# Redesigning a nanobody against a carrier domain-containing protein

The starting design was a 112-residue nanobody (VHH), set against a carrier domain-containing protein from Eubacteriales.

Target sequence: MEEKIKKIVQMALEEVNEDADEVIEYGENTALFGKGEGMDSFSFVTLISNIEEQIQEQFGKEVYLVSDQVYEKKYNPFATIGSLEKYIAEQVQEEA

Starting design: EVQLVESGGGLVQAGGSLRLSCVASGIKHGLDWTAWYRQPPGNERDWVATIFLTSLTYADSVKGRFTVSRDNAKNTLYLQMNSLEPEDTATYYCWDLHYEIWGQGTLVTVSS

Backbone model:
């Protein structure tokens, strides 16, 4: 599961980077979307959409990573690539 | 230096209306992912409404009564509150997810 999630995120990021003005390189502690750093909102939405599509293909599950529960958390799950991967793992397990 | 400042709170009778403002300063992008929360006295902060790009979402408890809107030219988020009830009494906060910053809050008191 962890290895599949990392691959999904890496591939989705590579796709977004193809059209991006600023490239975000894959790294667990890399700032993604938080503290005023990382990608812009459109690139981020594209990244999330790509990830959700891959989760459907790889795990056969329909998850929505941007949902009401994000606003209930005490932390931003999208702040880094690592936090995103942890959040994805939680969402995939909850749908099992 | 990014700051969010809420205003427009006050005392209002049940059934009344109030409009809150959240003014941002020091931001480099628009208020594309910003939300309203509220903290009732003695309780935890609850989500109220979110604006994400062009999408608007609301907590079930406020649907049909509250409307969120945004004026990016003024870096301002609004919350129009109609048909207010005593249970809407709370300190209302705005939050920007991208900058991960809260405002200081504005108190709304709804009397019966």
């Amino acid at each position: 599961m962890e290895e599949k999630i990392k691959k999904i995120v890496q591939m989705a990021l590579e796709e977004v980077n193809e059209d991006a003005d600023e490239v975000i390189e894959y790294g667990e502690n890399t700032a993604l979307f938080g503290k005023g750093e990382g990608m812009d909102s459109f690139s981020f939405v594209t990244l999330i959409s790509n990830i959700e599509e891959q989760i459907q293909e790889q795990f056969g599950k329909e998850v929505y990573l941007v949902s009401d529960q994000v606003y209930e958390k005490k932390y931003n799950p999208f702040a880094t690539i690592g936090s995103l991967e942890k959040y994805i793992a939680e969402q995939v397990q909850e749908e099992a | 230096e990014v700051q969010l400042v809420e205003s427009g709170g006050g005392l209002v009778q049940a059934g009344g209306s109030l409009r809150l403002s959240c003014v941002a300063s020091g931001i480099k992008h628009g208020l594309d992912w910003t939300a309203w929360y509220r903290q009732p006295p003695g309780n935890e902060r609850d989500w109220v409404a979110t604006i994400f790009l062009t999408s608007l979402t609301y907590a079930d408890s406020v649907k049909g009564r509250f409307t969120v809107s945004r004026d990016n030219a003024k870096n301002t988020l609004y919350l129009q509150m109609n048909s207010l009830e005593p249970e809407d009494t709370a300190t209302y906060y705005c939050w920007d997810l991208h900058y991960e910053i809260w405002g200081q809050g504005t108190l709304v008191t709804v009397s019966s």

Residues are numbered sequentially along each chain, not by an antibody scheme. All structures and binding effects here are predictions, not experimental findings.

The binder's CDR3, from L97 to E100, lay along the target's F33–E37 loop and reached target N76. In CDR1, W33 nestled against target F33, F44, V66 and F78. Binder Y37, W47 and T50 gathered around target Y71, while F52 and L53 rested on target V45.

## Step 1. L97S + Y99E

The effect of L97S + Y99E on predicted binding was detrimental. In CDR3, L97 had touched target F33 and N76, and Y99 had covered target G36. The variant could not be placed reliably. Both changes traded a large side chain for a more polar one, so either may have cost packing.

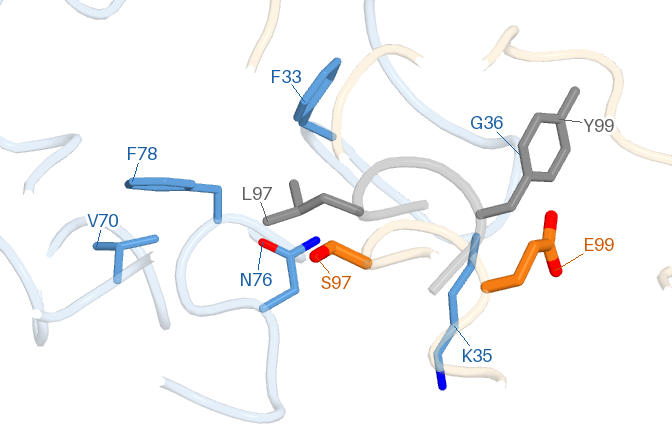
L97S + Y99E near target F33, G36 and N76, with old side chains gray, new ones orange and target residues blue. These views use one predicted model apiece and draw its polar contacts as dashes; only those that persist from model to model count as bonds in the text.

## Step 2. E100W

E100W was probably a worse binder, according to the prediction. The CDR3 glutamate had formed a salt bridge with target K35 and a hydrogen bond with N76. No dependable pose emerged with tryptophan, whose bulky, uncharged ring presumably suited these polar partners poorly.

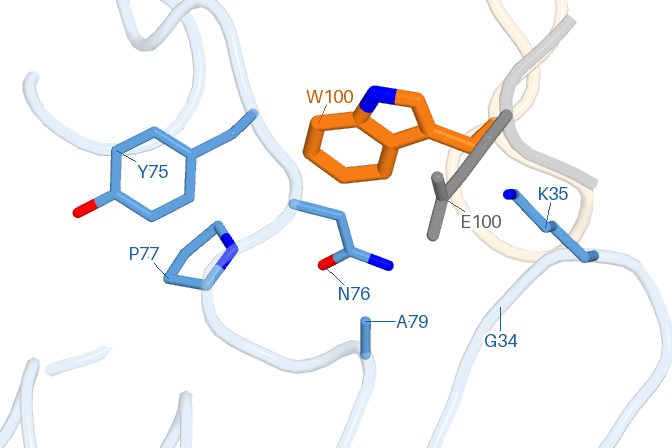
E100W beside target G34, K35 and N76.

## Step 3. L97G + Y99I

The modelled interaction between the target and the L97G + Y99I variant suffered, and its position was uncertain. Glycine removed the side chain that had met target F33 and N76, while isoleucine replaced the flat ring over target G36. Their effects could not be separated.

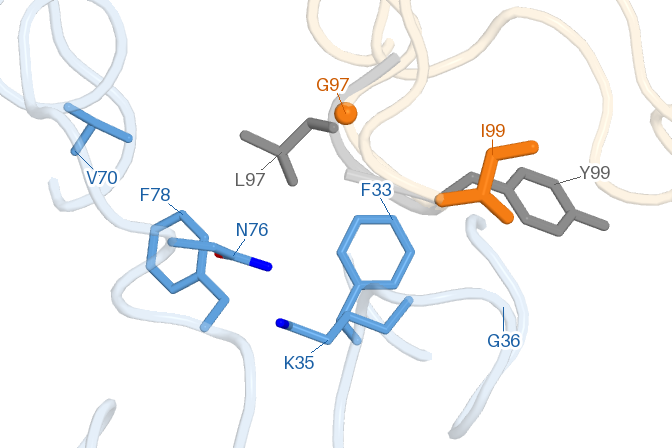
L97G + Y99I near target F33, G36 and N76.

## Step 4. F52P + L97Q

F52P + L97Q weakened predicted binding and left no trustworthy pose. F52 in CDR2 had leaned on target V45, and proline may have distorted its backbone. Glutamine put a polar amide where leucine had met target F33. Either could have been responsible.

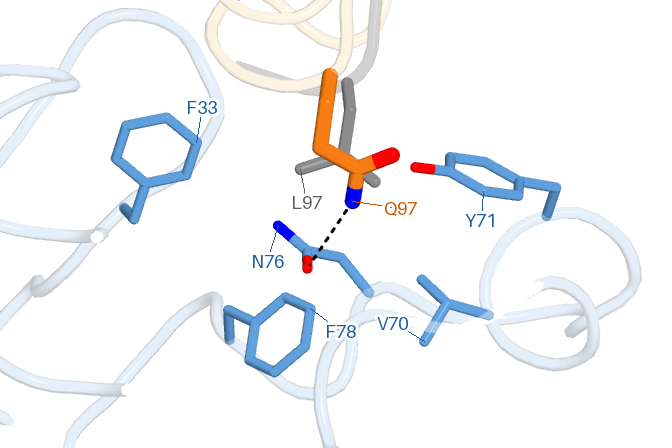
L97Q near target F33, V70 and N76.

## Step 5. T50F

The effect of T50F on predicted binding was favorable. Threonine in CDR2 had touched only target Y71, whereas phenylalanine reached D68 as well, probably filling the space beside the tyrosine more fully. Elsewhere, binder W33 gained a hydrogen bond to target S41 and L97 lost contact with target F33. T50F was carried forward as the best design so far.

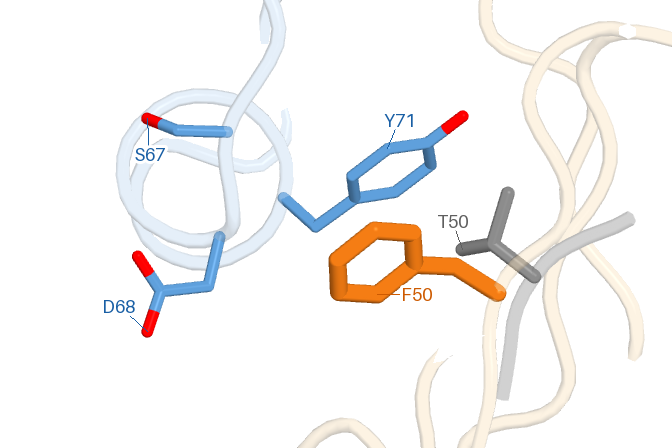
T50F beside target D68 and Y71.

## Step 6. H29V + W95V

H29V + W95V was predicted to be a far worse binder and could not be positioned with confidence. H29 in CDR1 had touched target D40, and W95 in CDR3 had spanned target Y71, K74 and Y75. Losing that broad ring was a plausible cause, although neither valine was tested alone.

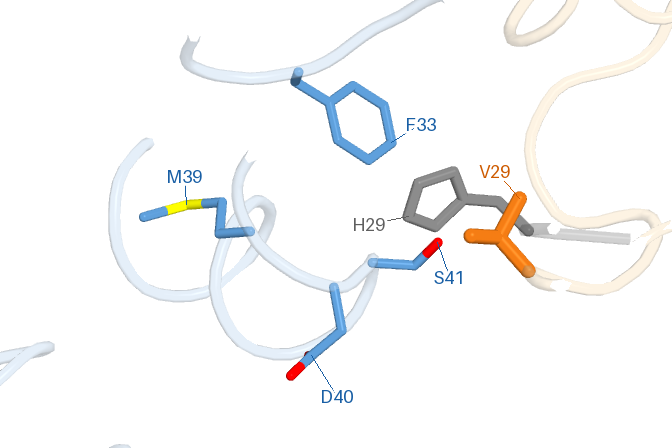
H29V near target M39, D40 and S41.

## Step 7. H29Y + W33F

The modelled interaction with the H29Y + W33F variant was essentially unaffected. Tyrosine kept the contact with target D40, added G36 and M39, and hydrogen-bonded to the G38 backbone. Phenylalanine preserved the packing on target F33, S41, F44 and V45, losing the hydrogen bond to S41 while its backbone bonded to Y71. The added contacts brought no net gain, and the pair was not kept.

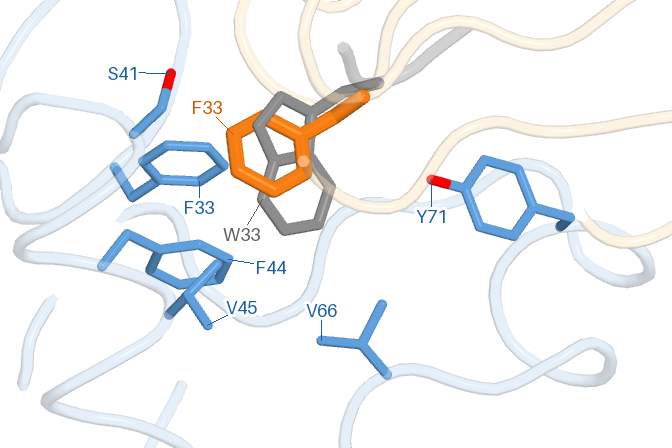
W33F among target F33, S41, F44 and V45.

## Step 8. H98R

H98R had no appreciable effect on predicted binding. The CDR3 histidine had hydrogen-bonded to the backbone of target G34 and G36, and the longer arginine bonded to that of E37 and M39 instead. Both touched target F33 and paired their backbone with K35. Apparently one set of bonds replaced another, and histidine stayed.

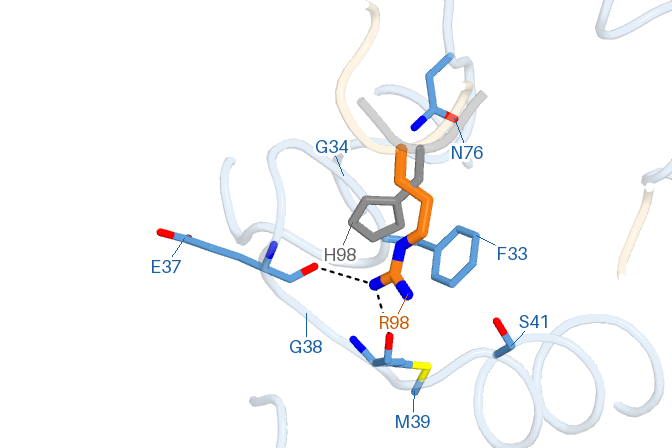
H98R beside target F33, G34, E37 and M39.

## Step 9. L97G

The effect of L97G on predicted binding was strongly detrimental. In the best design so far, leucine lay against target V70, N76 and F78, with its backbone hydrogen-bonded to N76. Glycine gave no reliable pose, perhaps because it both removed packing and loosened CDR3.

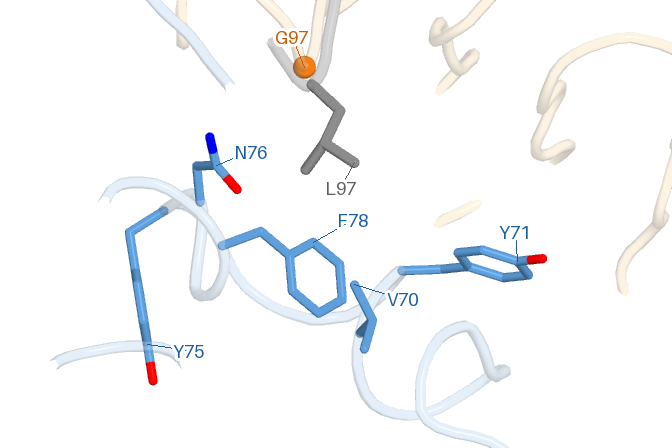
L97G near target V70, N76 and F78.

## Step 10. W33F

W33F alone was probably a neutral change in the model and was not kept. The smaller ring still met target F33, S41, F44 and V45, but could not hydrogen-bond to S41. Aromatic packing on this largely hydrophobic patch therefore seemed to matter more than that bond.

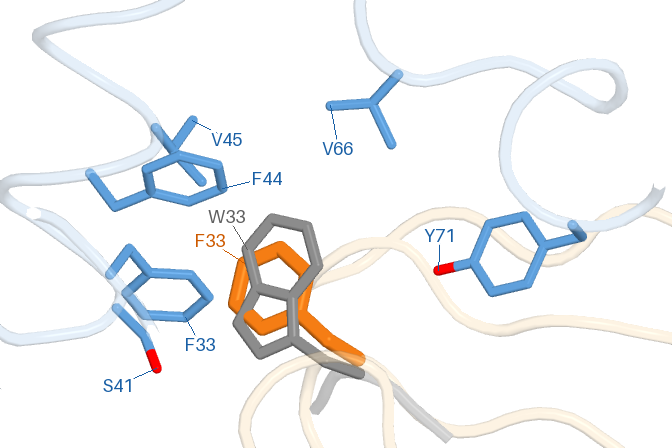
W33F against target F33, F44 and V45.

## Step 11. L53M + Y99W

The computed interaction with the L53M + Y99W variant was about the same. Methionine in CDR2 kept leucine's contact with target V45 and also reached S41. Tryptophan covered target K35 and G36 as tyrosine had. Each change preserved its residue's character, and neither was adopted.

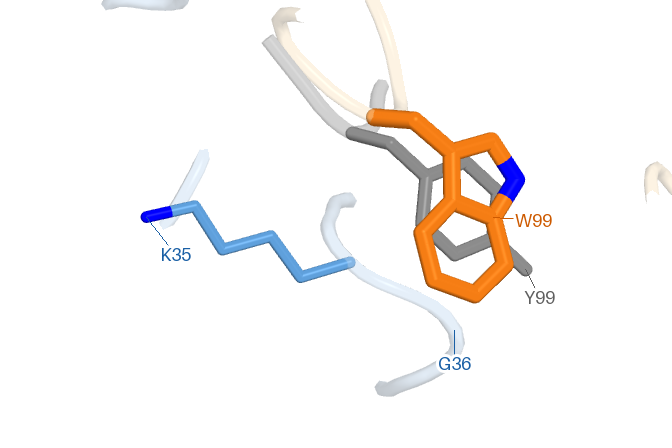
Y99W beside target K35 and G36.

## Step 12. F50L

F50L left predicted binding nearly unchanged. Leucine touched target D68 and Y71 just as phenylalanine had, suggesting that the position needed hydrophobic bulk more than an aromatic ring. Phenylalanine was retained.

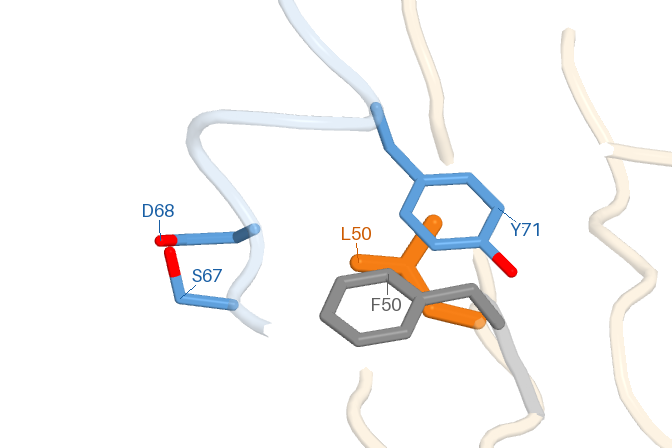
F50L next to target D68 and Y71.

## Step 13. F52E + H98R

The effect of F52E + H98R on predicted binding was strongly favorable. F52 had by now shifted onto target V66 and Y71, and glutamate gave up V66 but added a hydrogen bond to Y71. Arginine again reached the backbone of target E37 and M39 in place of G34 and G36.

Since H98R alone had been neutral on the same design, adding F52E made the difference, plausibly through its bond to the tyrosine. Whether it also needed the arginine was untested. Both changes were carried forward.

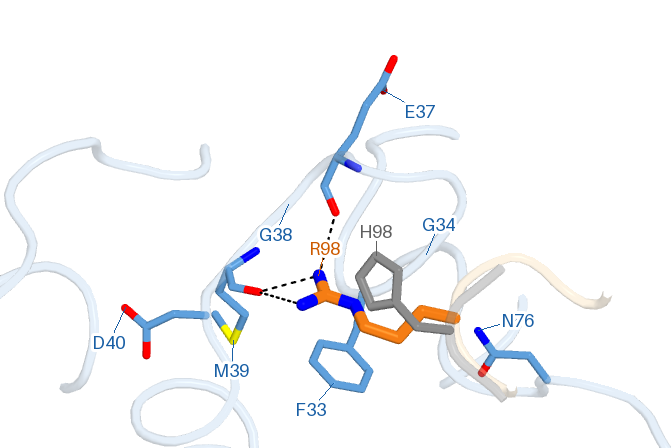
H98R near target F33, E37 and M39.

## Step 14. H29W + L97I

H29W + L97I was predicted to be a much poorer binder than the new best design. Tryptophan extended histidine's contact with target G36 to E37 and D40. Isoleucine kept leucine's hold on target N76 and added V70 and F78. However, binder R98 lost its bond to the target E37 backbone and Y99 left target K35, hinting that CDR3 had shifted.

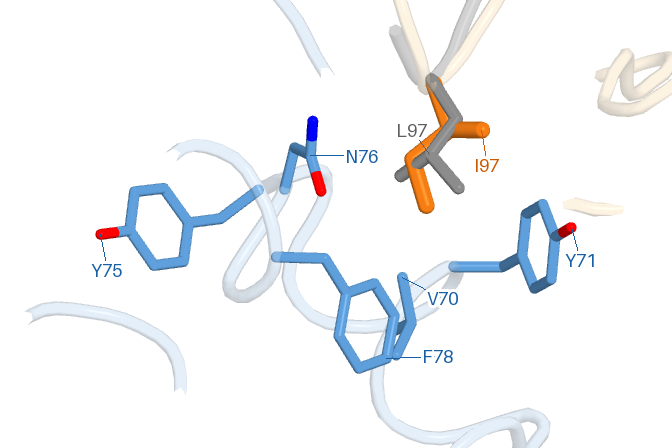
L97I near target V70, N76 and F78.

## Step 15. I51L + R98T

The modelled interaction with the I51L + R98T variant suffered. Position 51 in CDR2 only grazed target Y71 with either side chain. Threonine kept the backbone pairing with target K35 but lacked arginine's bonds to E37 and M39. Binder E52 also lost its hydrogen bond to target Y71, so the decline may have arisen at either site.

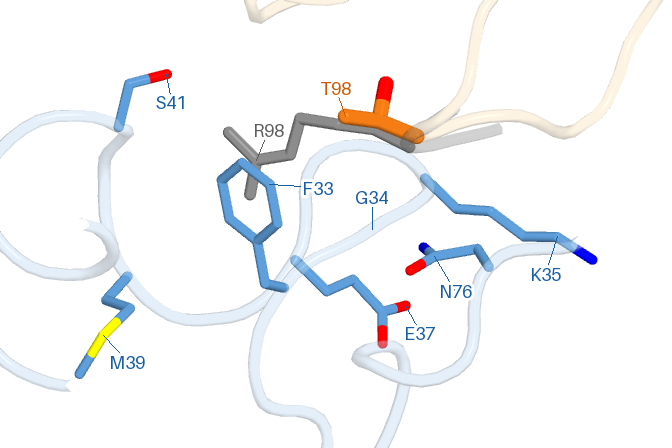
R98T beside target K35, E37 and M39.

## Step 16. L97I

L97I alone greatly weakened predicted binding. Isoleucine retained the backbone bond to target N76 and added contacts with V70 and Y71, so its own contacts did not explain the result. Branching close to the backbone may have strained CDR3: binder R98 again lost its bond to target E37, and Y99 left target G36.

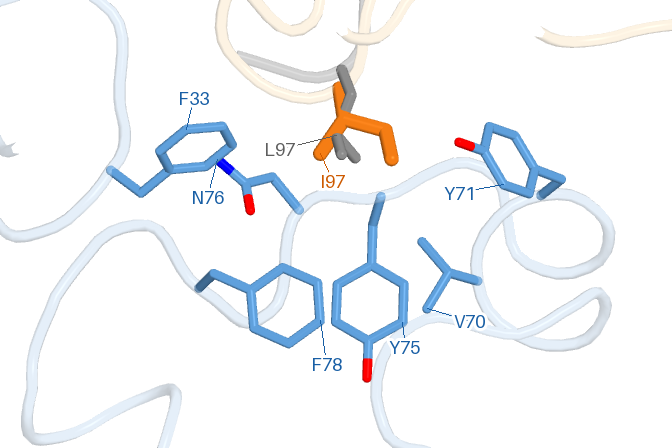
L97I beside target V70, Y71 and N76.

## Step 17. H29W

The effect of H29W on predicted binding was neutral, and it was not kept. The larger ring touched target E37 as well as G36, while binder R98 traded its bonds to target E37 and M39 for G36 and S41. Together with step 16, this pointed to L97I as the liability in step 14.

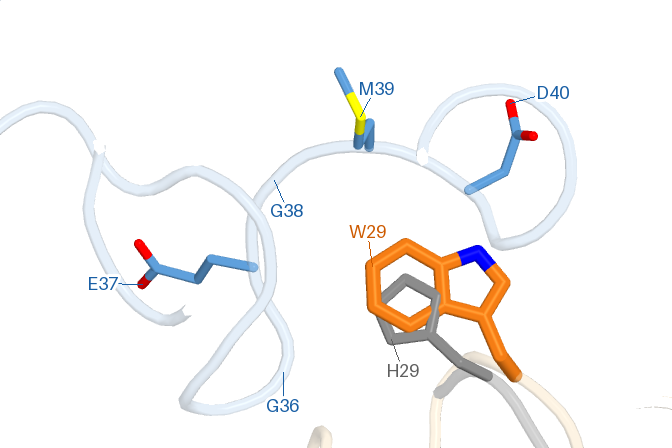
H29W against target G36 and E37.

## Step 18. H29Y + F50T

H29Y + F50T was probably a far worse binder, judging by the model. Tyrosine touched target D40 instead of G36. Restoring threonine removed the contact with target D68, and binder W47 and W95 lost touch with target Y71 and Y75, respectively. F50T was the likelier cause, since the reverse change had helped and position 29 had tolerated large rings.

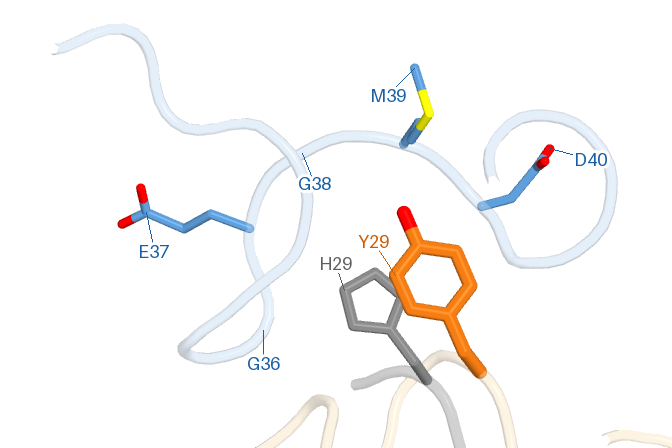
H29Y near target G36 and D40.

## Step 19. F50Y + E100Q

The computed interaction with the F50Y + E100Q variant was largely unaffected. Tyrosine kept the packing on target D68 and Y71 and added a hydrogen bond to D68. Glutamine bonded to the target N76 backbone as glutamate had, suggesting that charge was dispensable here. Neither change was adopted.

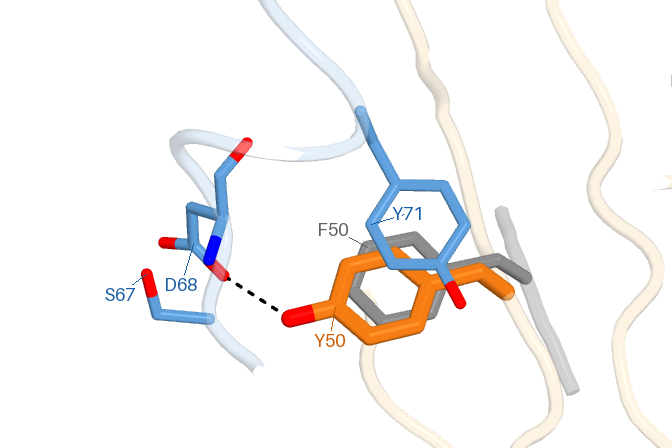
F50Y beside target D68 and Y71.

## What the target wants from a binder

The best design overall came from step 13 and carried T50F + F52E + H98R. It was predicted to bind far better than the start, with moderate confidence in its interface.

Final design: EVQLVESGGGLVQAGGSLRLSCVASGIKHGLDWTAWYRQPPGNERDWVAFIELTSLTYADSVKGRFTVSRDNAKNTLYLQMNSLEPEDTATYYCWDLRYEIWGQGTLVTVSS

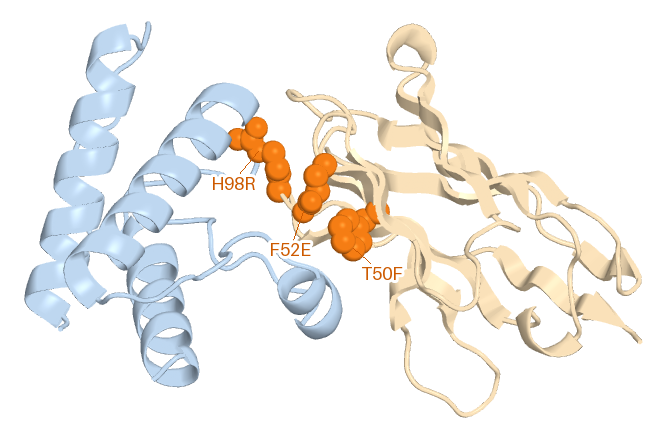
The final complex, with the target pale blue, the binder pale orange and the side chains that differ from the start as orange spheres.

The predictions favored enclosing target Y71. Binder Y37, W47 and W95 surrounded it, joined by a bulky residue at 50, where phenylalanine, leucine and tyrosine all served. Glutamate at 52 supplied a hydrogen bond and was favored in the company of R98.

They also favored a closely fitted CDR3: leucine at 97 against target N76, arginine at 98 reaching the backbone of the target's K35–M39 loop, an aromatic at 99, and glutamate or glutamine at 100. The patch around target F33, F44 and V45 accepted tryptophan or phenylalanine at binder position 33, while positions 29 and 53 showed some latitude.

The clearest things to avoid were glycine or isoleucine at 97, tryptophan at 100 and threonine at 50. Proline at 52, valine at 95 and threonine at 98 were suspect, though tested only in pairs. Additional contacts did not by themselves mean better predicted binding.